# Design review: an antibody Fv against a Thermus DUF7718 protein

The target is a DUF7718 domain-containing protein from Thermus.

Target sequence: MKGFDREEYLEEYGPVRLRTTFYRRGTRMGDWGVQLEWEDPEEGWVWVARYDSAGGKPHRDRNRIAQHEALPLPPDPAEALKAAQEDLRAHLEEYIEAYRAAKAQGRQGW

Starting Fv: VH: EVQLVQSGAEVKKPGESLKISCKGSGYTFIYYPIGWVRQMPGKGLEWMGMIKPGNSKTYYSEKFKVQVTISADKSISTAYLQWSSLKASDTAMYYCARGNLALINPFAYWGQGTLVTVSS VL: DIVMTQTPLSLSVTPGQPASISCRSSQSVLDYLGISQLHWYLQKPGQSPQLLIYEASNRASGVPDRFSGSGSGTDFTLKISRVEAEDVGVYYCMQVLKTPFTFGQGTKVEIK

In silico complex, binder last:
Amino acid sequence: MKGFDREEYLEEYGPVRLRTTFYRRGTRMGDWGVQLEWEDPEEGWVWVARYDSAGGKPHRDRNRIAQHEALPLPPDPAEALKAAQEDLRAHLEEYIEAYRAAKAQGRQGW
Amino acid sequence: EVQLVQSGAEVKKPGESLKISCKGSGYTFIYYPIGWVRQMPGKGLEWMGMIKPGNSKTYYSEKFKVQVTISADKSISTAYLQWSSLKASDTAMYYCARGNLALINPFAYWGQGTLVTVSS
Amino acid sequence: DIVMTQTPLSLSVTPGQPASISCRSSQSVLDYLGISQLHWYLQKPGQSPQLLIYEASNRASGVPDRFSGSGSGTDFTLKISRVEAEDVGVYYCMQVLKTPFTFGQGTKVEIK
Repeated sequence: MKGFDREEYLEEYGPVRLRTTFYRRGTRMGDWGVQLEWEDPEEGWVWVARYDSAGGKPHRDRNRIAQHEALPLPPDPAEALKAAQEDLRAHLEEYIEAYRAAKAQGRQGW
Repeated sequence: EVQLVQSGAEVKKPGESLKISCKGSGYTFIYYPIGWVRQMPGKGLEWMGMIKPGNSKTYYSEKFKVQVTISADKSISTAYLQWSSLKASDTAMYYCARGNLALINPFAYWGQGTLVTVSS
Repeated sequence: DIVMTQTPLSLSVTPGQPASISCRSSQSVLDYLGISQLHWYLQKPGQSPQLLIYEASNRASGVPDRFSGSGSGTDFTLKISRVEAEDVGVYYCMQVLKTPFTFGQGTKVEIK
């Protein structure tokens, strides 16, 4: 993002953390991403789910499960980032369990 | 359903030790912080501190930092608040509360409270 | 420490009339996204505190729409459009931007 500063924030709670990345110029927000990470006892830190605004339309990826899921988010980038964070926080146990189930079935990560 | 169940009321004498408990259920204990709140008789709420059970990291209000110890046993999904030597001024209601994803809040789930009475 | 100051400390209200409670922080409670980390709780007599409003203005699940929160940064207001008998208790604001987290002194709301 030309003319924007990149910011990254890490919220860590033991074996779970939320990584938020965005570009900002003043009050204007550009591209952003939010990633739920989990410390797998076998593999160390892995990403479990993420929202990514790159490529124009925000989408969700669920590691080992699905890519480029279209989800309704507010059109404002800051509001969309907040909604993505709220989804990952509110459902973090469900996201982690789905990842673990997919891994146990032998599905490959990316 | 998320539930926080605290240990029962305590009547103690000054100088005695005490450890009260807060058992969490209906969620994955190590993913969420547990905070402790004091309410002295007829007074307001005071945040004492909290623990992140997943890594045992603790945060204390300076007022309480040397007065109490906050700990957790993740194998039984239980957080603790502990005094090595109680004072009469420790007479209060003590609540535990669960936050959402660490320091972001809110503390939306509360235990029923543990009344601690310290008297000669 | 961020000091939270509530006014008034006590409020006596005729049923059906509005009530307004102010909360002021000694420093900004805005997070890195510009969201105020300020929450409101009600403690009814003999009960544990319950969350009413989170992030200054969002009602918690099951909270009636007669409760509203407003403000940003340092100055916050909780309003009850029509006070009912079940609304009696002590109202607290709480900041959770920085440890140690801190409560206001509380505002006792009574029916007169």

All structures here are models, so every effect on binding is a prediction and not a measurement.

## The heavy-chain loops and L:Tyr32

The first variant changes H:Leu101 to Asp (H: and L: mark the binder's heavy and light chains, target residues have no prefix, and each chain is numbered sequentially). This CDR-H3 leucine rests against Tyr13, Arg89 and Leu92. Computed binding goes down, and the starting design remains the incumbent. The variant has no reliable pose to inspect, but a carboxylate may be a poor substitute for the leucine's nonpolar contacts in this version of the interface.

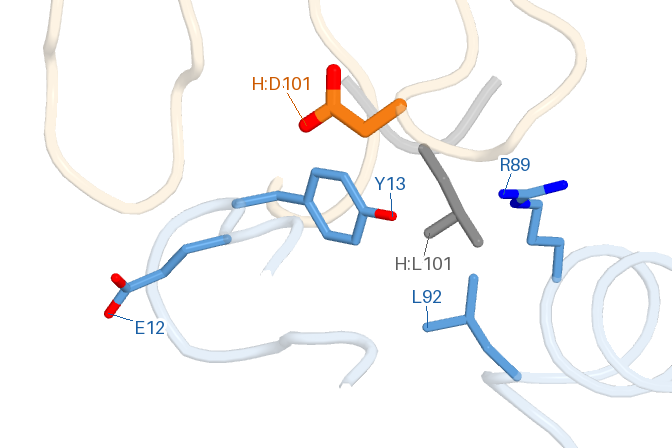
H:Leu101 to Asp, laid onto the earlier pose, with the old side chain gray, the new one orange, and target residues Glu12, Tyr13, Arg89 and Leu92 blue. The close-ups each come from a single predicted structure, whose polar contacts are dashed; a bond that most other predictions lack is treated as absent in the text.

The next variant combines H:Tyr31 to Phe, H:Gly54 to Asn and L:Tyr32 to Val. H:Tyr31, in CDR-H1, lies among Pro15, Val16, Leu92, Glu93 and Ile96 and hydrogen-bonds to Trp38, while H:Gly54, in CDR-H2, grazes Gly14 and Pro15. L:Tyr32, in CDR-L1, contacts Tyr9 and Phe22 and hydrogen-bonds to Glu11, Gln85 and, through its backbone, Arg24. The result is a poorer predicted binder whose placement is uncertain. Altering two well-connected tyrosines is a plausible cause, though the substitutions cannot be separated.

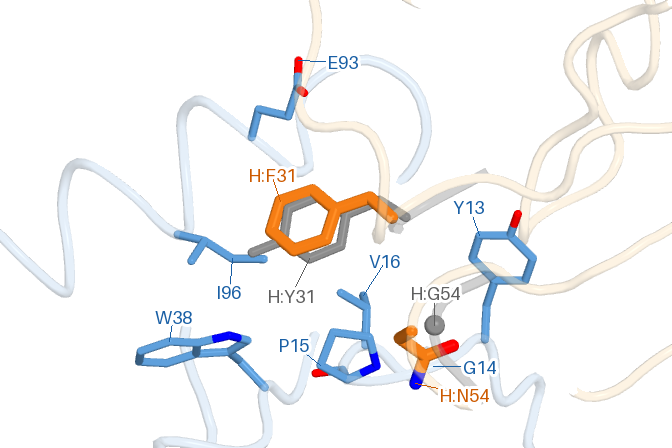
H:Tyr31 to Phe and H:Gly54 to Asn, with target residues including Gly14, Pro15, Trp38 and Glu93.

H:Tyr27 to Phe, H:Tyr32 to Pro and L:Tyr32 to Met also come as a set. In CDR-H1, H:Tyr27 only brushes Glu93 and H:Tyr32 leans on Leu92 and Glu93; L:Tyr32 sits against Tyr9 and Phe22. Computed binding falls, and no dependable complex emerges. Proline might distort its loop, and methionine lacks the tyrosine's ring and hydroxyl, so either could contribute.

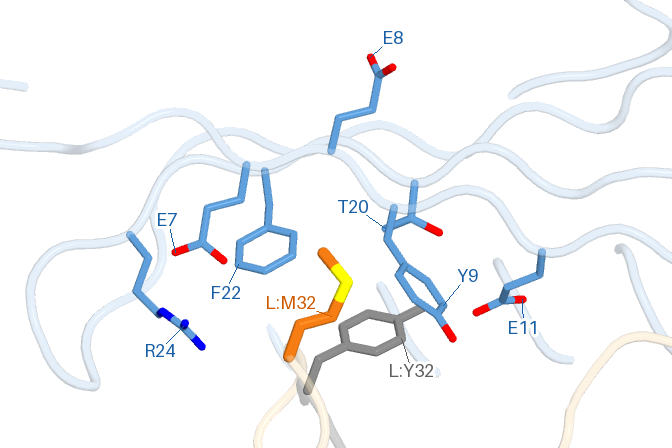
L:Tyr32 to Met, with target residues including Tyr9, Glu11, Phe22 and Arg24.

H:Lys52 to Leu replaces a CDR-H2 residue that touches Tyr13 and hydrogen-bonds to the backbone of Glu12. This variant is a poorer predicted binder than the incumbent, and its contacts cannot be read with confidence. A leucine side chain cannot donate that hydrogen bond, which may matter in the starting interface.

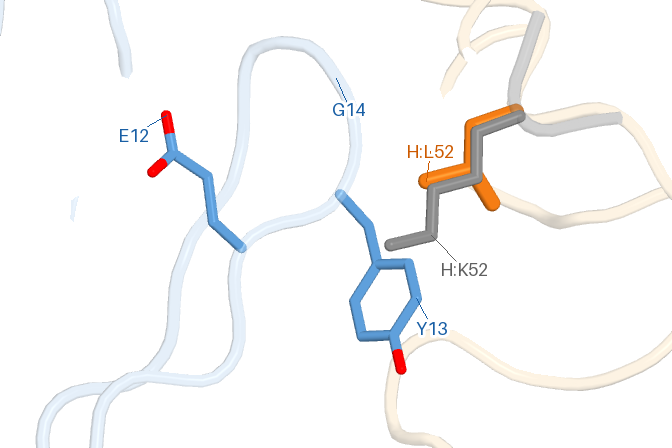
H:Lys52 to Leu beside the target's Glu12, Tyr13 and Gly14.

## CDR-L1 at Lys82

L:Ile35 to Thr alters a side chain that lies against Lys82, on a target helix. Computed binding goes up sharply, and the variant becomes the incumbent. The threonine keeps the Lys82 contact, and the new contacts appear on the other chain: H:Tyr32 hydrogen-bonds to Glu93, and H:Ala102 meets Glu11 and Arg89. A smaller, more polar side chain may suit the charged neighbor and let the Fv settle differently, but the local contacts do not explain so large a gain.

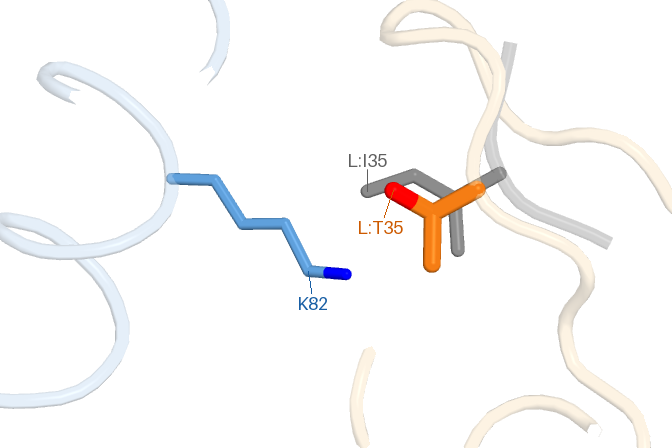
L:Ile35 to Thr next to the target's Lys82.

## The patches around Trp38 and Phe22

H:Tyr31 to Ile removes the ring that sits among Pro15, Val16, Trp38, Leu92, Glu93 and Ile96, along with its hydrogen bond to Trp38. Against the new incumbent, computed binding goes down. Isoleucine reaches only Val16 and Leu92, and neighboring H:Tyr32 loses its hold on Leu92 and Glu93, although H:Thr28 gains packing against Glu93. The shorter, branched side chain probably underfills the site.

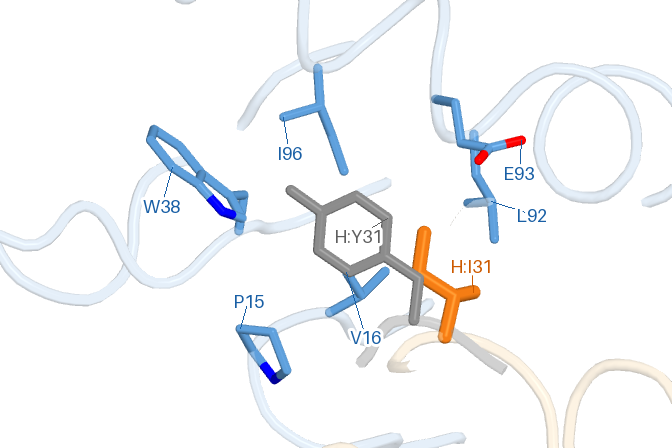
H:Tyr31 to Ile among the target's Pro15, Val16, Trp38, Leu92, Glu93 and Ile96.

The next substitution is L:Tyr32 to Ile, alone. In the incumbent, this tyrosine contacts Tyr9 and Phe22, hydrogen-bonds to Gln85 and meets Arg24 through its backbone. The variant is a far poorer predicted binder and cannot be placed reliably. Together with the valine and methionine variants, this suggests that hydrophobicity is not enough here, and that the ring, the hydroxyl or both matter.

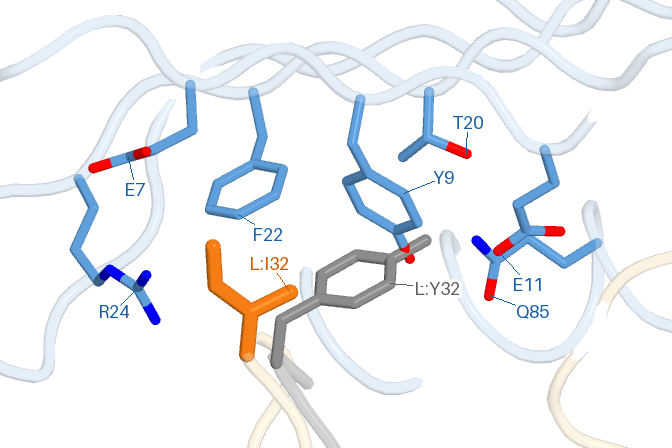
L:Tyr32 to Ile, with target residues including Tyr9, Phe22, Arg24 and Gln85.

Another variant joins H:Asn100 to Leu, H:Leu101 to Phe and L:Tyr32 to Val. H:Asn100 skims Tyr13, Arg89 and Leu92; H:Leu101 now touches Tyr13 and Val16, with a backbone hydrogen bond to Arg89; and L:Tyr32 has the contacts just described. Computed binding drops steeply, leaving no trustworthy pose. Losing the tyrosine could be enough to account for this, so little can be concluded about the two CDR-H3 substitutions.

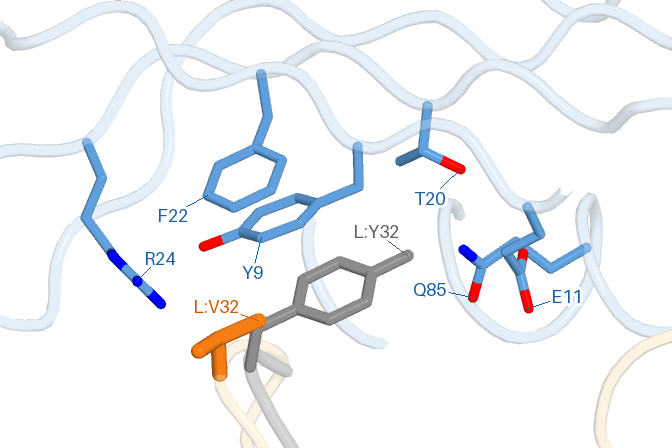
L:Tyr32 to Val, with target residues including Tyr9, Phe22, Arg24 and Gln85.

## The helix face from Glu86 to Glu93

H:Thr28 to Arg changes a CDR-H1 residue that hydrogen-bonds to Glu93 through both backbone and side chain. Computed binding is essentially unchanged, and the incumbent stays. The arginine keeps the backbone bond, lies along Glu93 and forms a salt bridge with Glu97, but it also approaches the target's Arg100. That repulsion, plus packing lost at Trp38, Tyr13 and Arg89, may cancel the benefit.

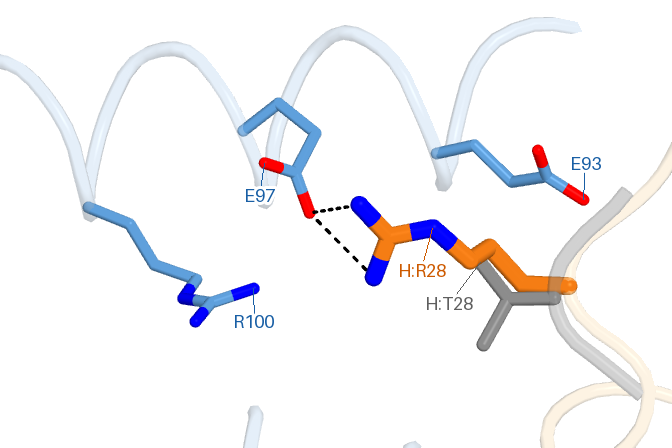
H:Thr28 to Arg near the target's Glu93, Glu97 and Arg100.

H:Tyr32 to Arg changes a residue of the same loop that contacts Leu92 and Glu93 and hydrogen-bonds to the latter. The variant is a better predicted binder and takes over as incumbent. The arginine retains the Leu92 contact, forms a salt bridge with Glu93 and hydrogen-bonds to the backbones of Arg89 and Ala90, while its own backbone bonds to Tyr13. Nearby, H:Thr28 trades its side-chain bond to Glu93 for packing, and H:Pro53 meets Tyr13. Arginine probably fits because its long stem preserves nonpolar contact while its charged tip complements the glutamate and backbone carbonyls.

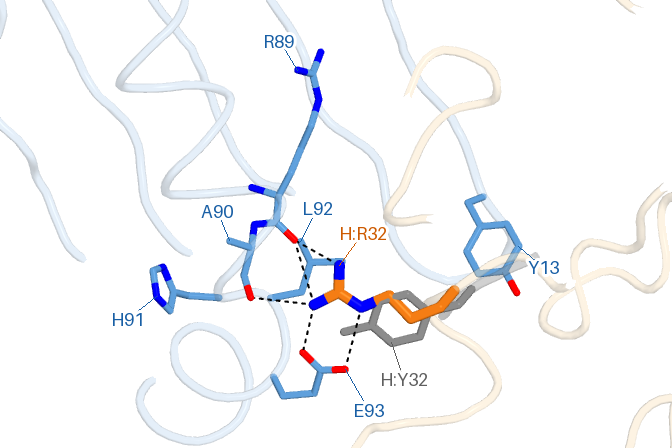
H:Tyr32 to Arg, with target residues including Tyr13, Arg89, Ala90, Leu92 and Glu93.

H:Leu101 to Asp is next tried with H:Pro106 to Ala and L:Thr99 to Leu. The incumbent's leucine touches Tyr13, Val16 and Leu92; the other two residues, in CDR-H3 and CDR-L3, make no persistent target contact. Computed binding goes up, and all three substitutions are carried forward.

H:Asp101 lies against Ala90, and their backbones hydrogen-bond. H:Ala102 gains contact with Glu86 and a backbone bond to Arg89, and H:Ile104 reaches Tyr13. In exchange, H:Arg32 loses its bonds to Tyr13 and Ala90, and H:Pro53 leaves Tyr13. CDR-H3 appears to rearrange. Since the same aspartate lowers computed binding in the starting design, its effect probably depends on the accompanying or previously retained substitutions, and none of the three can be credited alone.

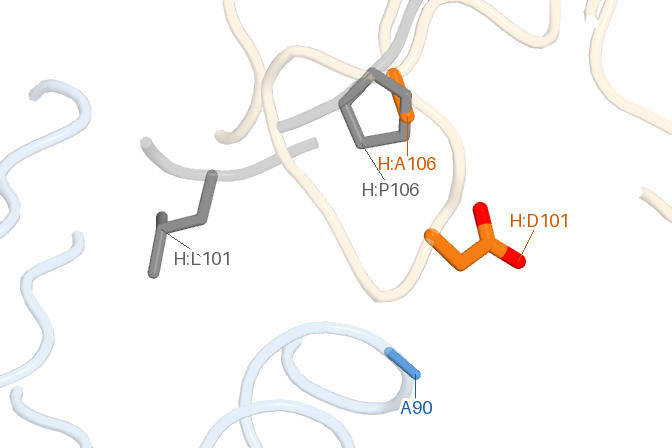
H:Leu101 to Asp and H:Pro106 to Ala with the target's Ala90, the old binder laid onto the new pose.

## CDR-H2 and the other contact loops

H:Lys52 to Leu, H:Asn105 to Gly and L:Gly34 to Phe make up the next variant. The lysine bonds to the Glu12 backbone, while the other two, in CDR-H3 and CDR-L1, have no lasting contact with the target. Computed binding holds about level, so the set is not kept. H:Leu52 only grazes Glu12, Tyr13 and Gly14, and L:Phe34 reaches Thr27; H:Ile104 loses Arg89 and L:Thr35 loses Lys82. Either the lysine matters less in this incumbent than at the start, or the other substitutions may offset its loss.

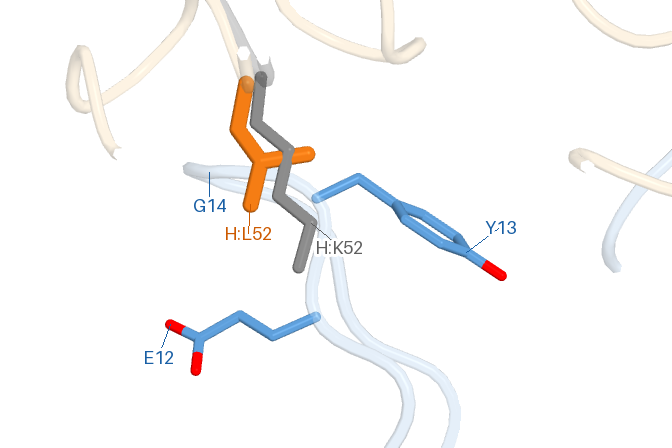
H:Lys52 to Leu with the target's Glu12, Tyr13 and Gly14.

Another set comprises H:Arg32 to Leu, H:Asn55 to His and H:Asp101 to Trp. The arginine engages Arg89, Leu92 and Glu93, the CDR-H2 asparagine touches Gly14, and the aspartate pairs with Ala90. This is a much poorer predicted binder. H:Leu32 makes no stable contact, H:Trp101 lies on Arg89 and Leu92 instead of Ala90, and H:Ala102 loses Glu86 and its bond to Arg89. H:His55 keeps Gly14 and adds a hydrogen bond to Glu39. The lost salt bridge and backbone bonds along the helix likely outweigh the gains, though no single substitution is isolated.

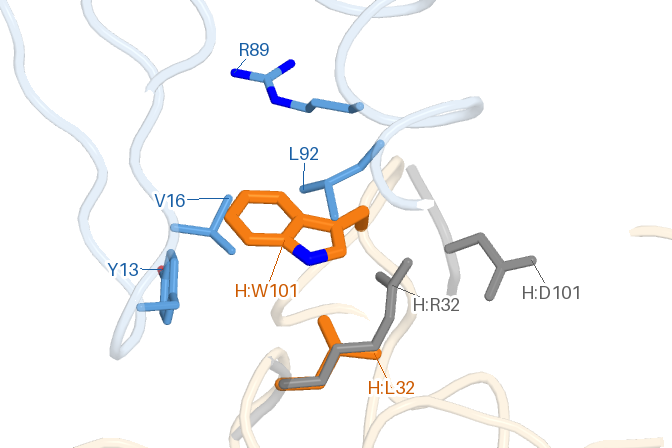
H:Asp101 to Trp and H:Arg32 to Leu with the target's Tyr13, Val16, Arg89 and Leu92, the old binder laid onto the new pose.

L:Gly34 to Phe, on its own, adds a ring where the glycine has no regular target partner. Computed binding stays about the same, and the incumbent stands. The phenylalanine merely brushes Arg24 and Thr27, probably burying too little surface to matter.

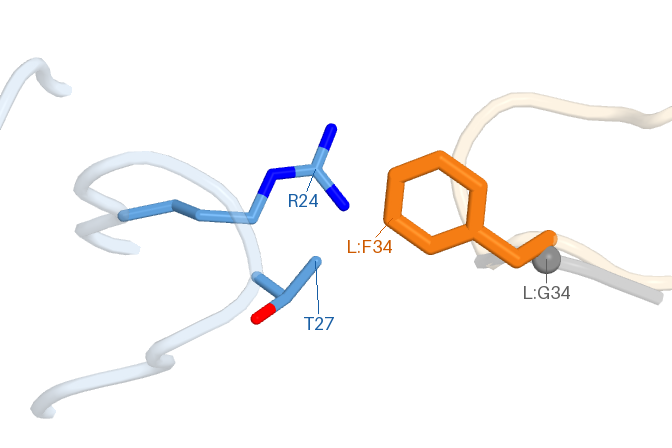
L:Gly34 to Phe near the target's Arg24 and Thr27.

## The whole interface

The best design carries L:Ile35 to Thr, H:Tyr32 to Arg, H:Leu101 to Asp, H:Pro106 to Ala and L:Thr99 to Leu. It is a far better predicted binder than the start, with a confidently modeled interface.

Its sequence: VH: EVQLVQSGAEVKKPGESLKISCKGSGYTFIYRPIGWVRQMPGKGLEWMGMIKPGNSKTYYSEKFKVQVTISADKSISTAYLQWSSLKASDTAMYYCARGNDALINAFAYWGQGTLVTVSS VL: DIVMTQTPLSLSVTPGQPASISCRSSQSVLDYLGTSQLHWYLQKPGQSPQLLIYEASNRASGVPDRFSGSGSGTDFTLKISRVEAEDVGVYYCMQVLKLPFTFGQGTKVEIK

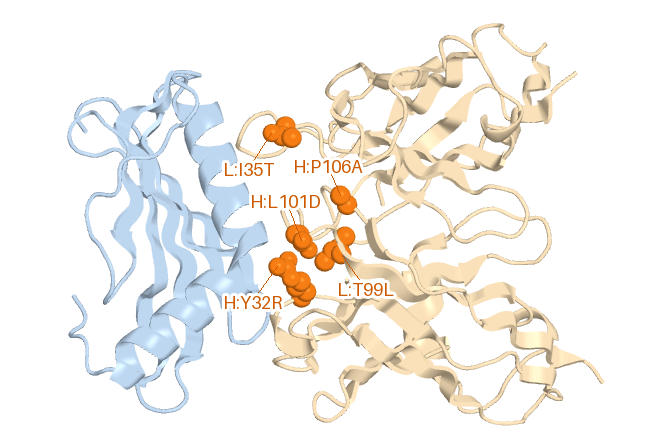
The final complex, with the target pale blue, the binder pale orange and side chains that differ from the start as orange spheres.

The predictions favor two tyrosine anchors, each supplying a ring and a hydrogen bond: H:Tyr31 between Pro15, Trp38 and the helix, and L:Tyr32 against Tyr9, Phe22 and Gln85. They also favor complementary charge, with H:Arg32 paired to Glu93, and a small polar threonine at L:35 beside Lys82, which keeps a salt bridge to the untested L:Glu55. In CDR-H3 they favor backbone hydrogen bonds to Arg89 and Ala90, obtained with H:Asp101, H:Ala106 and L:Leu99 as a set. H:Lys52 is worth retaining for its bond to Glu12, though its predicted importance depends on context.

The predictions argue against aliphatic replacements for either tyrosine anchor, against putting H:Asp101 alone into the starting design, and against swapping H:Arg32 and H:Asp101 together for hydrophobic residues. Arginine at H:28 and phenylalanine at L:34 are tolerated but bring no computed gain.